Changing an antibody Fv at its interface with YgiN

The target is the quinol monooxygenase YgiN from the Rhizobium/Agrobacterium group, possibly a single domain of it.

Target sequence: MIEAIFAFRAKPGKEDQLREATLAIVEPTRSEEGCIQFVVLEDTDAPGTFFIRETWRDQAALDAHFAQPYLQELVEIHKQILAEPLKQHTLKVYA

Starting Fv: VH: QVQLVQSGAEVKKPGASVKVSCKASGYTFSRGIVHWVRQAPGQGLEWMGYIIVKNSNAKYNEKFRGKATMTSDTSASTAYMELSSLRSDDTAVYYCARPGGPYFPFSYWGQGTTVTVSS VL: DIVMTQSPSTLSASVGDRVTITCKASQDIGKYLAWYQQKPGKAPKLLISDASKLQSGVPSRFSGSGSGTEFTLTISSLQPDDFATYFCQQYYTLPLTFGQGTKLEIK

The site runs along a largely helical stretch of the target, from Ala60 to Gln80, and into a loop holding Glu84, Pro85 and Leu86. Nonpolar residues such as Phe66 and Val75 lie among charged ones such as Asp63 and Lys79. Binder residues are marked VH or VL, and numbering is sequential along each chain. However plausible they look, all structures and binding effects here are computed predictions, not measurements.

Assuming VH acquires p.Arg31Phe, the complex is predicted to be less stable than with the starting Fv. The arginine, in CDR-H1, rests against target Ala64. The phenylalanine variant cannot be placed reliably, so it is only an inference that a rigid ring fits this spot poorly. The starting Fv remains the current lead.

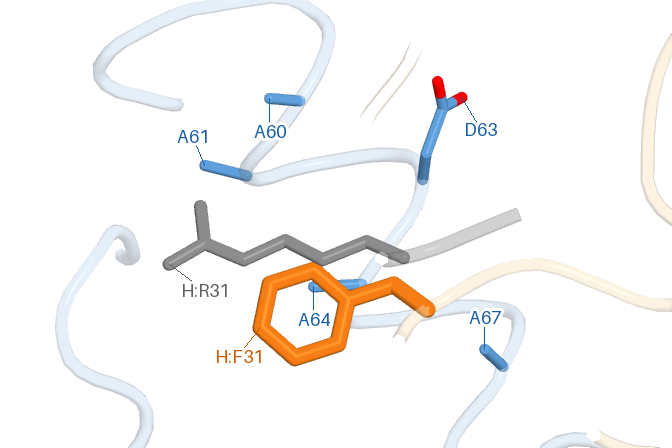
VH p.Arg31Phe near target Asp63 and Ala64, with the old side chain gray, the new one orange and target residues blue. Throughout, dashed lines are the polar contacts of just the one model drawn; a bond that most other predictions lack is treated as absent in the text.

Next come VL p.Lys53Ser and p.Tyr92Phe, and the prediction is enhanced binding. VL position 53, in CDR-L2, has no lasting contact either way. In CDR-L3, losing the tyrosine hydroxyl trades a hydrogen bond to target Gln80 for packing against it, while the packing and backbone hydrogen bond with target Lys79 persist. The hydroxyl seems dispensable, though neither change can be credited alone. Both enter the current lead.

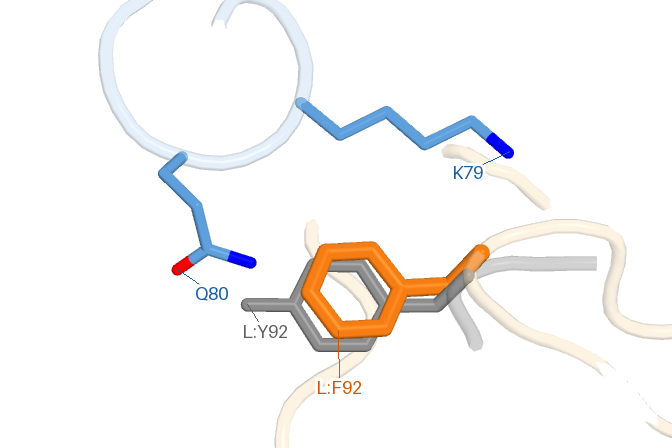
VL p.Tyr92Phe beside target Lys79 and Gln80.

Together, VH p.Tyr103Leu and VL p.Tyr91His appear to impair predicted binding severely. VH Tyr103, in CDR-H3, lies against target Val75, His78 and Leu86 and hydrogen-bonds to His78, while VL Tyr91 makes a backbone hydrogen bond with target Lys79. The variant has no trustworthy placement. Leucine lacks both ring and hydroxyl, a plausible cost, but the histidine may contribute too. Both are dropped.

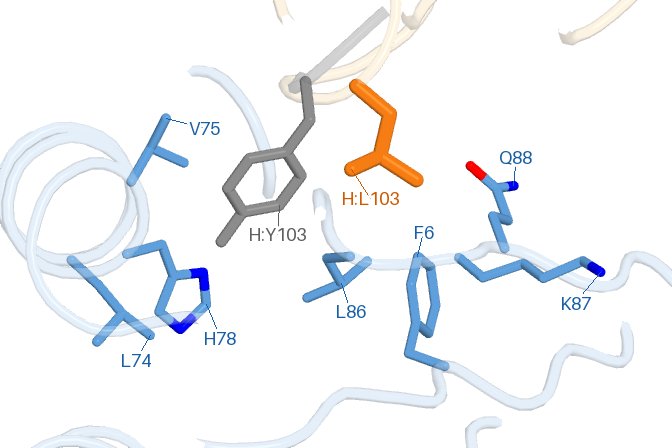
VH p.Tyr103Leu among target residues including Val75, His78 and Leu86.

With VH p.Arg31Ala in place, the target is predicted to be engaged better than by the current lead. There, the arginine only grazes target Asp63 and Ala64. Alanine settles against both, and VH Thr28 regains contact with target Ala60. A small, uncharged side chain probably lets CDR-H1 sit closer to the helix. The change is kept.

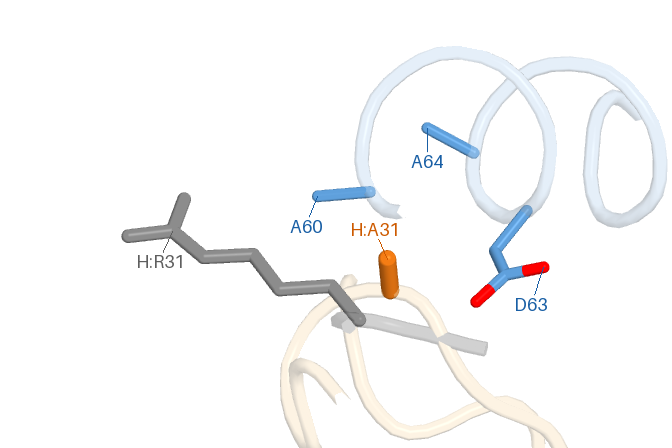
VH p.Arg31Ala facing target Ala60, Asp63 and Ala64.

For VH p.Pro102Tyr with VL p.Phe92Glu, the computed call is far worse. The CDR-H3 proline touches target Phe66, whereas tyrosine reaches Val75 and Leu86 and takes over the His78 hydrogen bond from VH Tyr103. VL Glu92 exchanges packing against target Lys79 for a hydrogen bond to Gln80. The Fv shifts, and CDR-H1 loses contact with target Ala60 and Asp63. The new contacts seem to come at the expense of the overall fit, and neither change is kept.

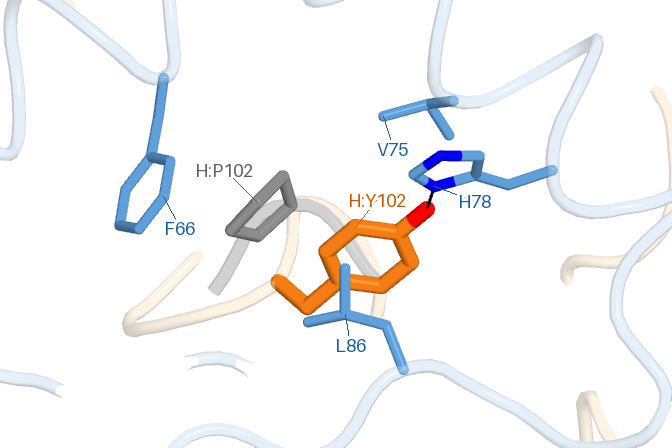
VH p.Pro102Tyr with target Phe66, Val75, His78 and Leu86.

The variant carrying VH p.Ile33Leu and p.Arg98Lys, modelled with the target, is seemingly a weaker binder. Leucine preserves the CDR-H1 contact with target Ala67, but in this model lysine loses the salt bridge from CDR-H3 to target Asp63. That lost charge pair is the likelier cause, although the changes are not separated here. The current lead stands.

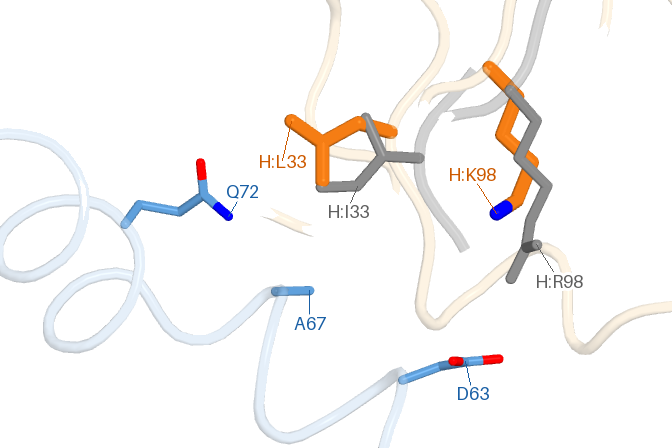
VH p.Ile33Leu and p.Arg98Lys with target Asp63, Ala67 and Gln72.

If VH takes on p.Thr28Asp and p.Gly32Ser, both in CDR-H1, the complex is expected to be less stable. Aspartate meets target Ala60 as threonine does, and VH position 32 makes no steady contact in either form, but VH Ile33 loses target Ala67. Added negative charge near an acidic helix, or an altered loop shape without glycine, could be responsible. The pair is discarded.

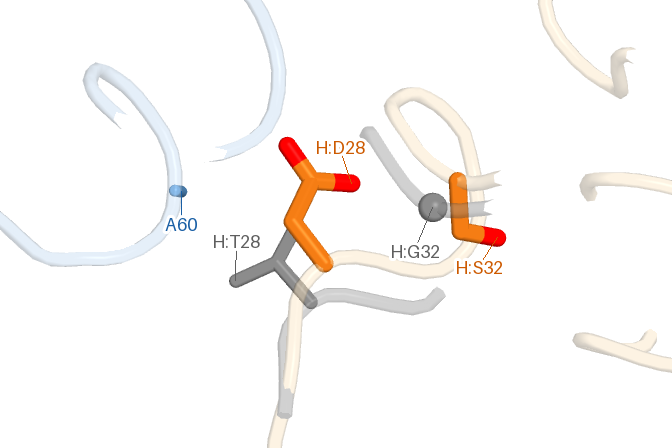
VH p.Thr28Asp and p.Gly32Ser with target Ala60.

Turning to VL p.Tyr32His, the prediction is sharply reduced binding. This CDR-L1 tyrosine lies against target Lys79 and Pro85, spanning helix and loop. Histidine merely brushes Pro85 and Leu86, and the Fv binds in a different orientation. The larger ring probably helps hold the Fv in position, and tyrosine stays.

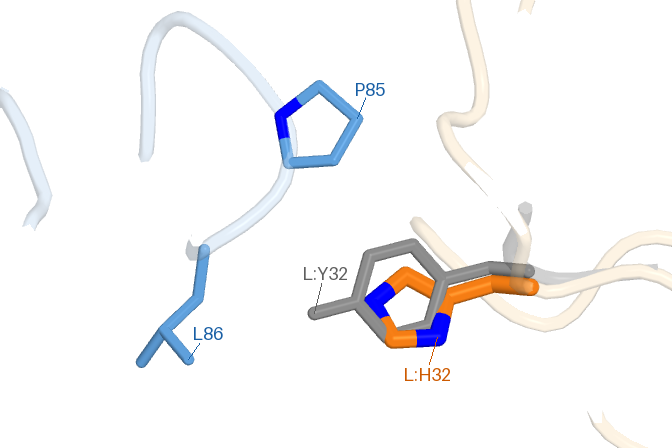
VL p.Tyr32His near target Pro85 and Leu86, with the old binder laid onto the new pose.

VH p.Tyr50Gln appears to have little effect on predicted binding. The CDR-H2 tyrosine only skims target Gln72, and glutamine makes no lasting contact. VH Ile33 also loses its contact with target Ala67, which suggests that neither interaction contributes much here. The current lead is unchanged.

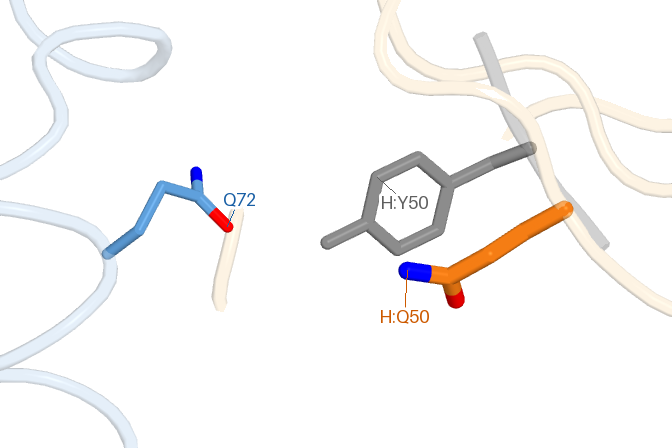
VH p.Tyr50Gln near target Gln72.

With VH p.Ala31Asp in place, modelled engagement is far worse than for the current lead. Aspartate sits against target Asp63 and Ala64 just as alanine does, so the partners are the same but the chemistry differs. A carboxylate pressed against another probably brings repulsion, along with the cost of shedding water. Alanine is retained.

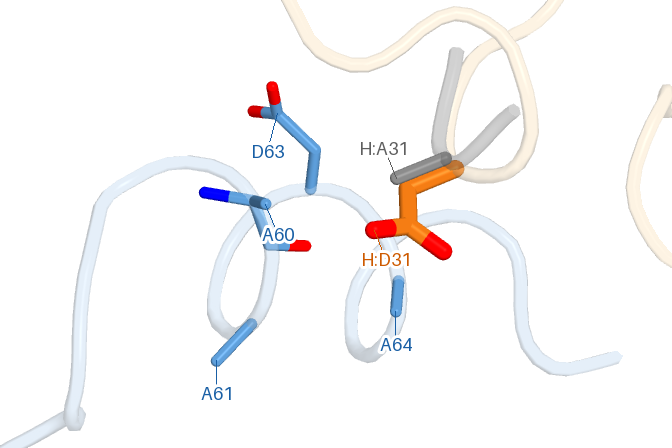
VH p.Ala31Asp facing target Ala60, Ala61, Asp63 and Ala64.

For VH p.Phe29Leu with p.Lys54Arg, the predicted call is better. VH position 29, in CDR-H1, has no steady target contact before or after, while the new CDR-H2 arginine just reaches target Ala64. VL Phe92 recovers its backbone hydrogen bond with target Lys79, which comes and goes between models. Packing is lost between VH Thr28 and target Ala60, VH Ala31 and target Asp63, and VL Lys31 and target Glu84. These mixed shifts do not readily explain the gain. Both changes are carried forward.

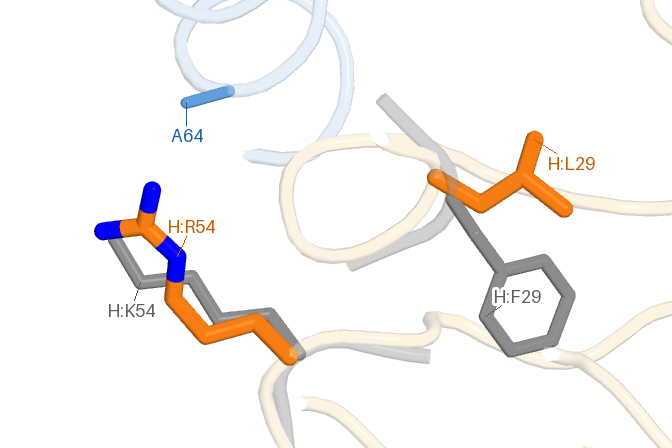
VH p.Lys54Arg and p.Phe29Leu with target Ala64.

The VH p.Pro105Tyr variant, modelled in the complex, is seemingly a stronger binder. Neither residue at this CDR-H3 position holds a target contact, but neighbouring VH Phe104 now leans on target Gln72. The effect is probably indirect: replacing proline frees the backbone and may let the loop present its neighbour better. This becomes the current lead.

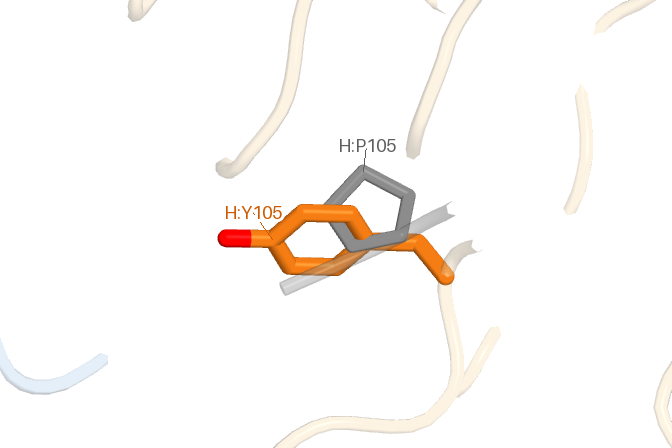
VH p.Pro105Tyr, with no target residue close enough to be drawn.

Assuming VH gains p.Gly100Ala, the complex is predicted to be about as stable as before. Glycine and alanine both make only glancing contact from CDR-H3 with target Phe66 and Gln88. There seems to be room for a methyl group but little for it to do, so glycine stays.

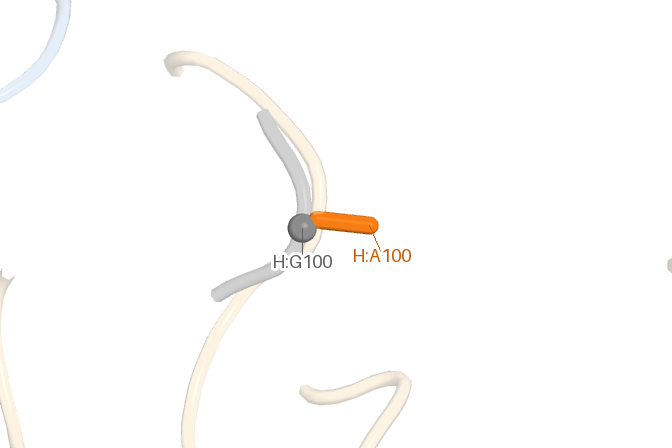
VH p.Gly100Ala, with no target residue near enough to appear.

Next are VH p.Leu29Phe and VL p.Lys31Gly, and predicted binding falls steeply. The first restores the original phenylalanine, again without steady target contact. The second removes a CDR-L1 salt bridge to target Glu84 and leaves only a faint touch on Pro85. Losing the lysine is the more visible explanation, though an indirect cost of the VH reversion cannot be excluded. Neither is adopted.

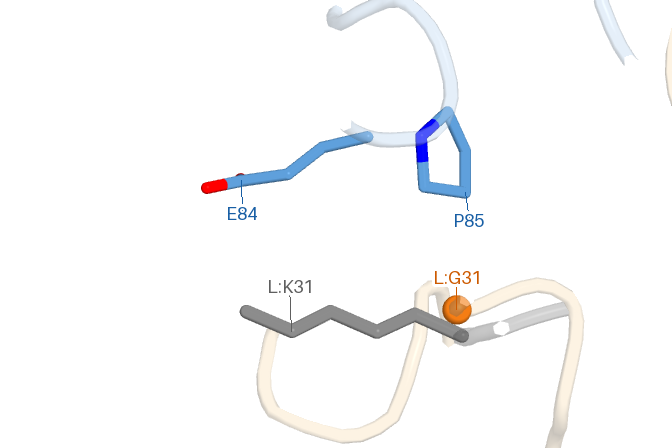
VL p.Lys31Gly beside target Glu84 and Pro85.

VH p.Ile52Ala with p.Arg98Lys appears to leave predicted binding about the same. Alanine gives up a marginal CDR-H2 contact with target Ala67, and this time lysine keeps the salt bridge to target Asp63. Set beside the earlier lysine variant, this suggests that the bridge matters more than which basic residue supplies it. The current lead holds.

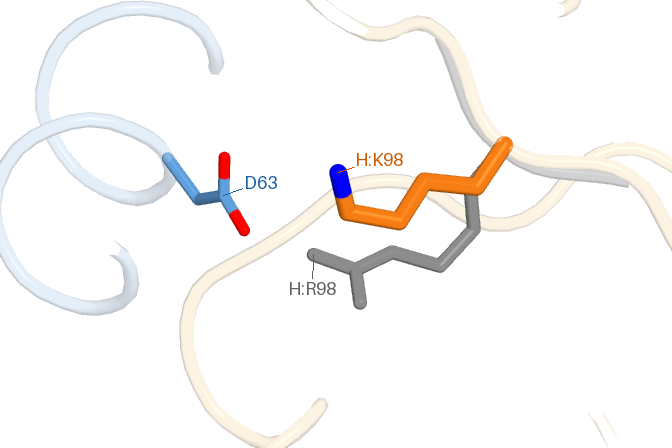
VH p.Arg98Lys opposite target Asp63.

With VL p.Phe92Val in place, the target is expected to be engaged about as well as by the current lead. Valine keeps both the backbone hydrogen bond and the packing with target Lys79. A smaller nonpolar group apparently suffices against that lysine, whose side chain is mostly hydrocarbon. Phenylalanine remains.

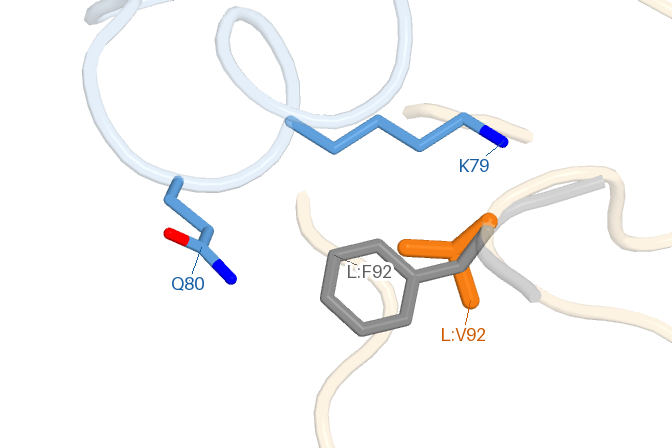
VL p.Phe92Val beside target Lys79 and Gln80.

For VH p.Thr28Val, the computed call is no real difference. Threonine has no steady contact in the current lead, and the similarly shaped valine only brushes target Ala60. Swapping a hydroxyl for a methyl seems to matter little at this edge of the interface, and the change is not taken up.

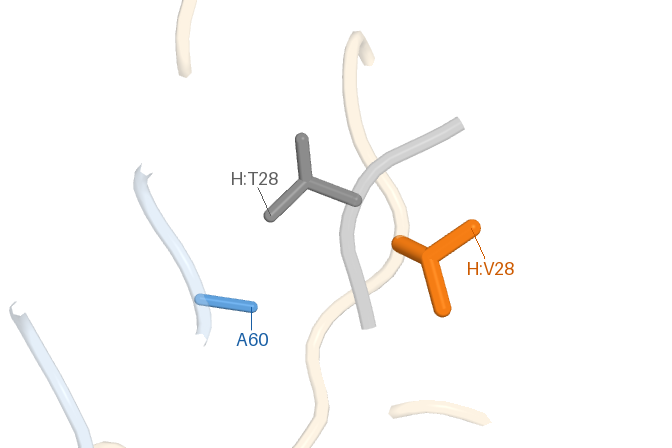
VH p.Thr28Val near target Ala60.

The VH p.Ile33Leu variant, modelled with the target, is seemingly no different as a binder. Both isomers rest against target Ala67, so the position of the branch looks unimportant. This also points toward the lost salt bridge as the trouble in the earlier pairing with VH p.Arg98Lys, although the lead has changed since. Isoleucine stays.

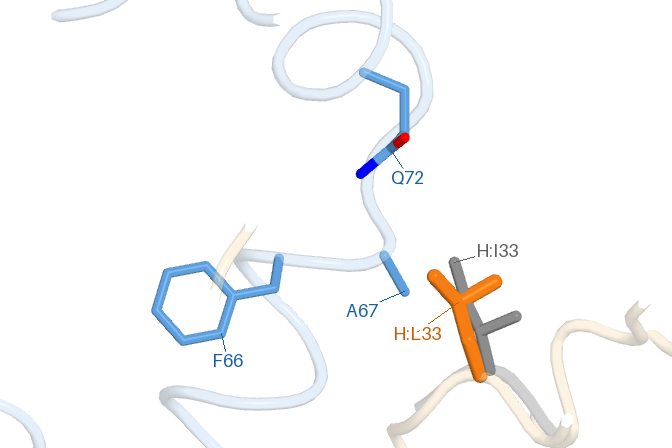
VH p.Ile33Leu with target Phe66, Ala67 and Gln72.

The best design overall carries VH p.Phe29Leu, p.Arg31Ala, p.Lys54Arg and p.Pro105Tyr, with VL p.Lys53Ser and p.Tyr92Phe. It is predicted to bind far better than the starting Fv, and its interface is modelled with confidence.

Final Fv: VH: QVQLVQSGAEVKKPGASVKVSCKASGYTLSAGIVHWVRQAPGQGLEWMGYIIVRNSNAKYNEKFRGKATMTSDTSASTAYMELSSLRSDDTAVYYCARPGGPYFYFSYWGQGTTVTVSS VL: DIVMTQSPSTLSASVGDRVTITCKASQDIGKYLAWYQQKPGKAPKLLISDASSLQSGVPSRFSGSGSGTEFTLTISSLQPDDFATYFCQQYFTLPLTFGQGTKLEIK

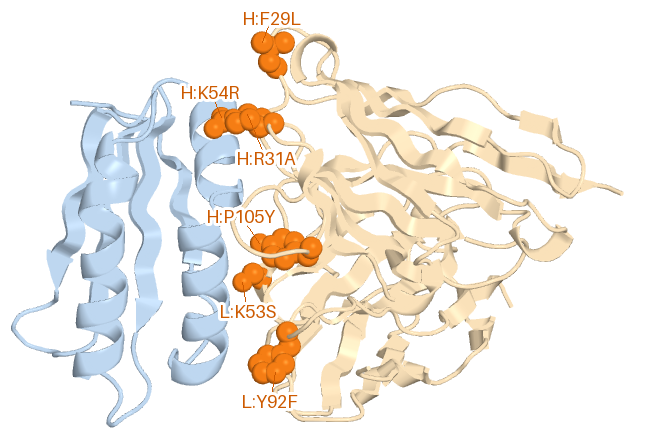
The whole final complex, with the target pale blue, the binder pale orange and side chains that differ from the start as orange spheres.

Along the target helix from Ala60 to Ala67, the predictions favor a small, uncharged residue at VH 31, an aliphatic one at VH 33, and a basic one at VH 98 to pair with target Asp63, which arginine does more consistently than lysine. In CDR-H3 they favor keeping VH Pro102 against target Phe66 and Leu86, and VH Tyr103 against target Val75, Pro85 and Leu86, where it ends up hydrogen-bonded to the Leu86 backbone. The evidence for both comes from paired changes. Tyrosine at VH 105 is preferred to proline, perhaps because it helps VH Phe104 reach target Gln72.

On the VL side, the predictions favor Tyr32 across target Lys79 and Pro85, backbone hydrogen bonds from VL 91 and 92 to target Lys79, a nonpolar side chain at VL 92, and probably VL Lys31 paired with target Glu84. They argue against an acid or a bulky ring at VH 31, histidine at VL 32, and combinations that break either salt bridge or move the Fv out of position.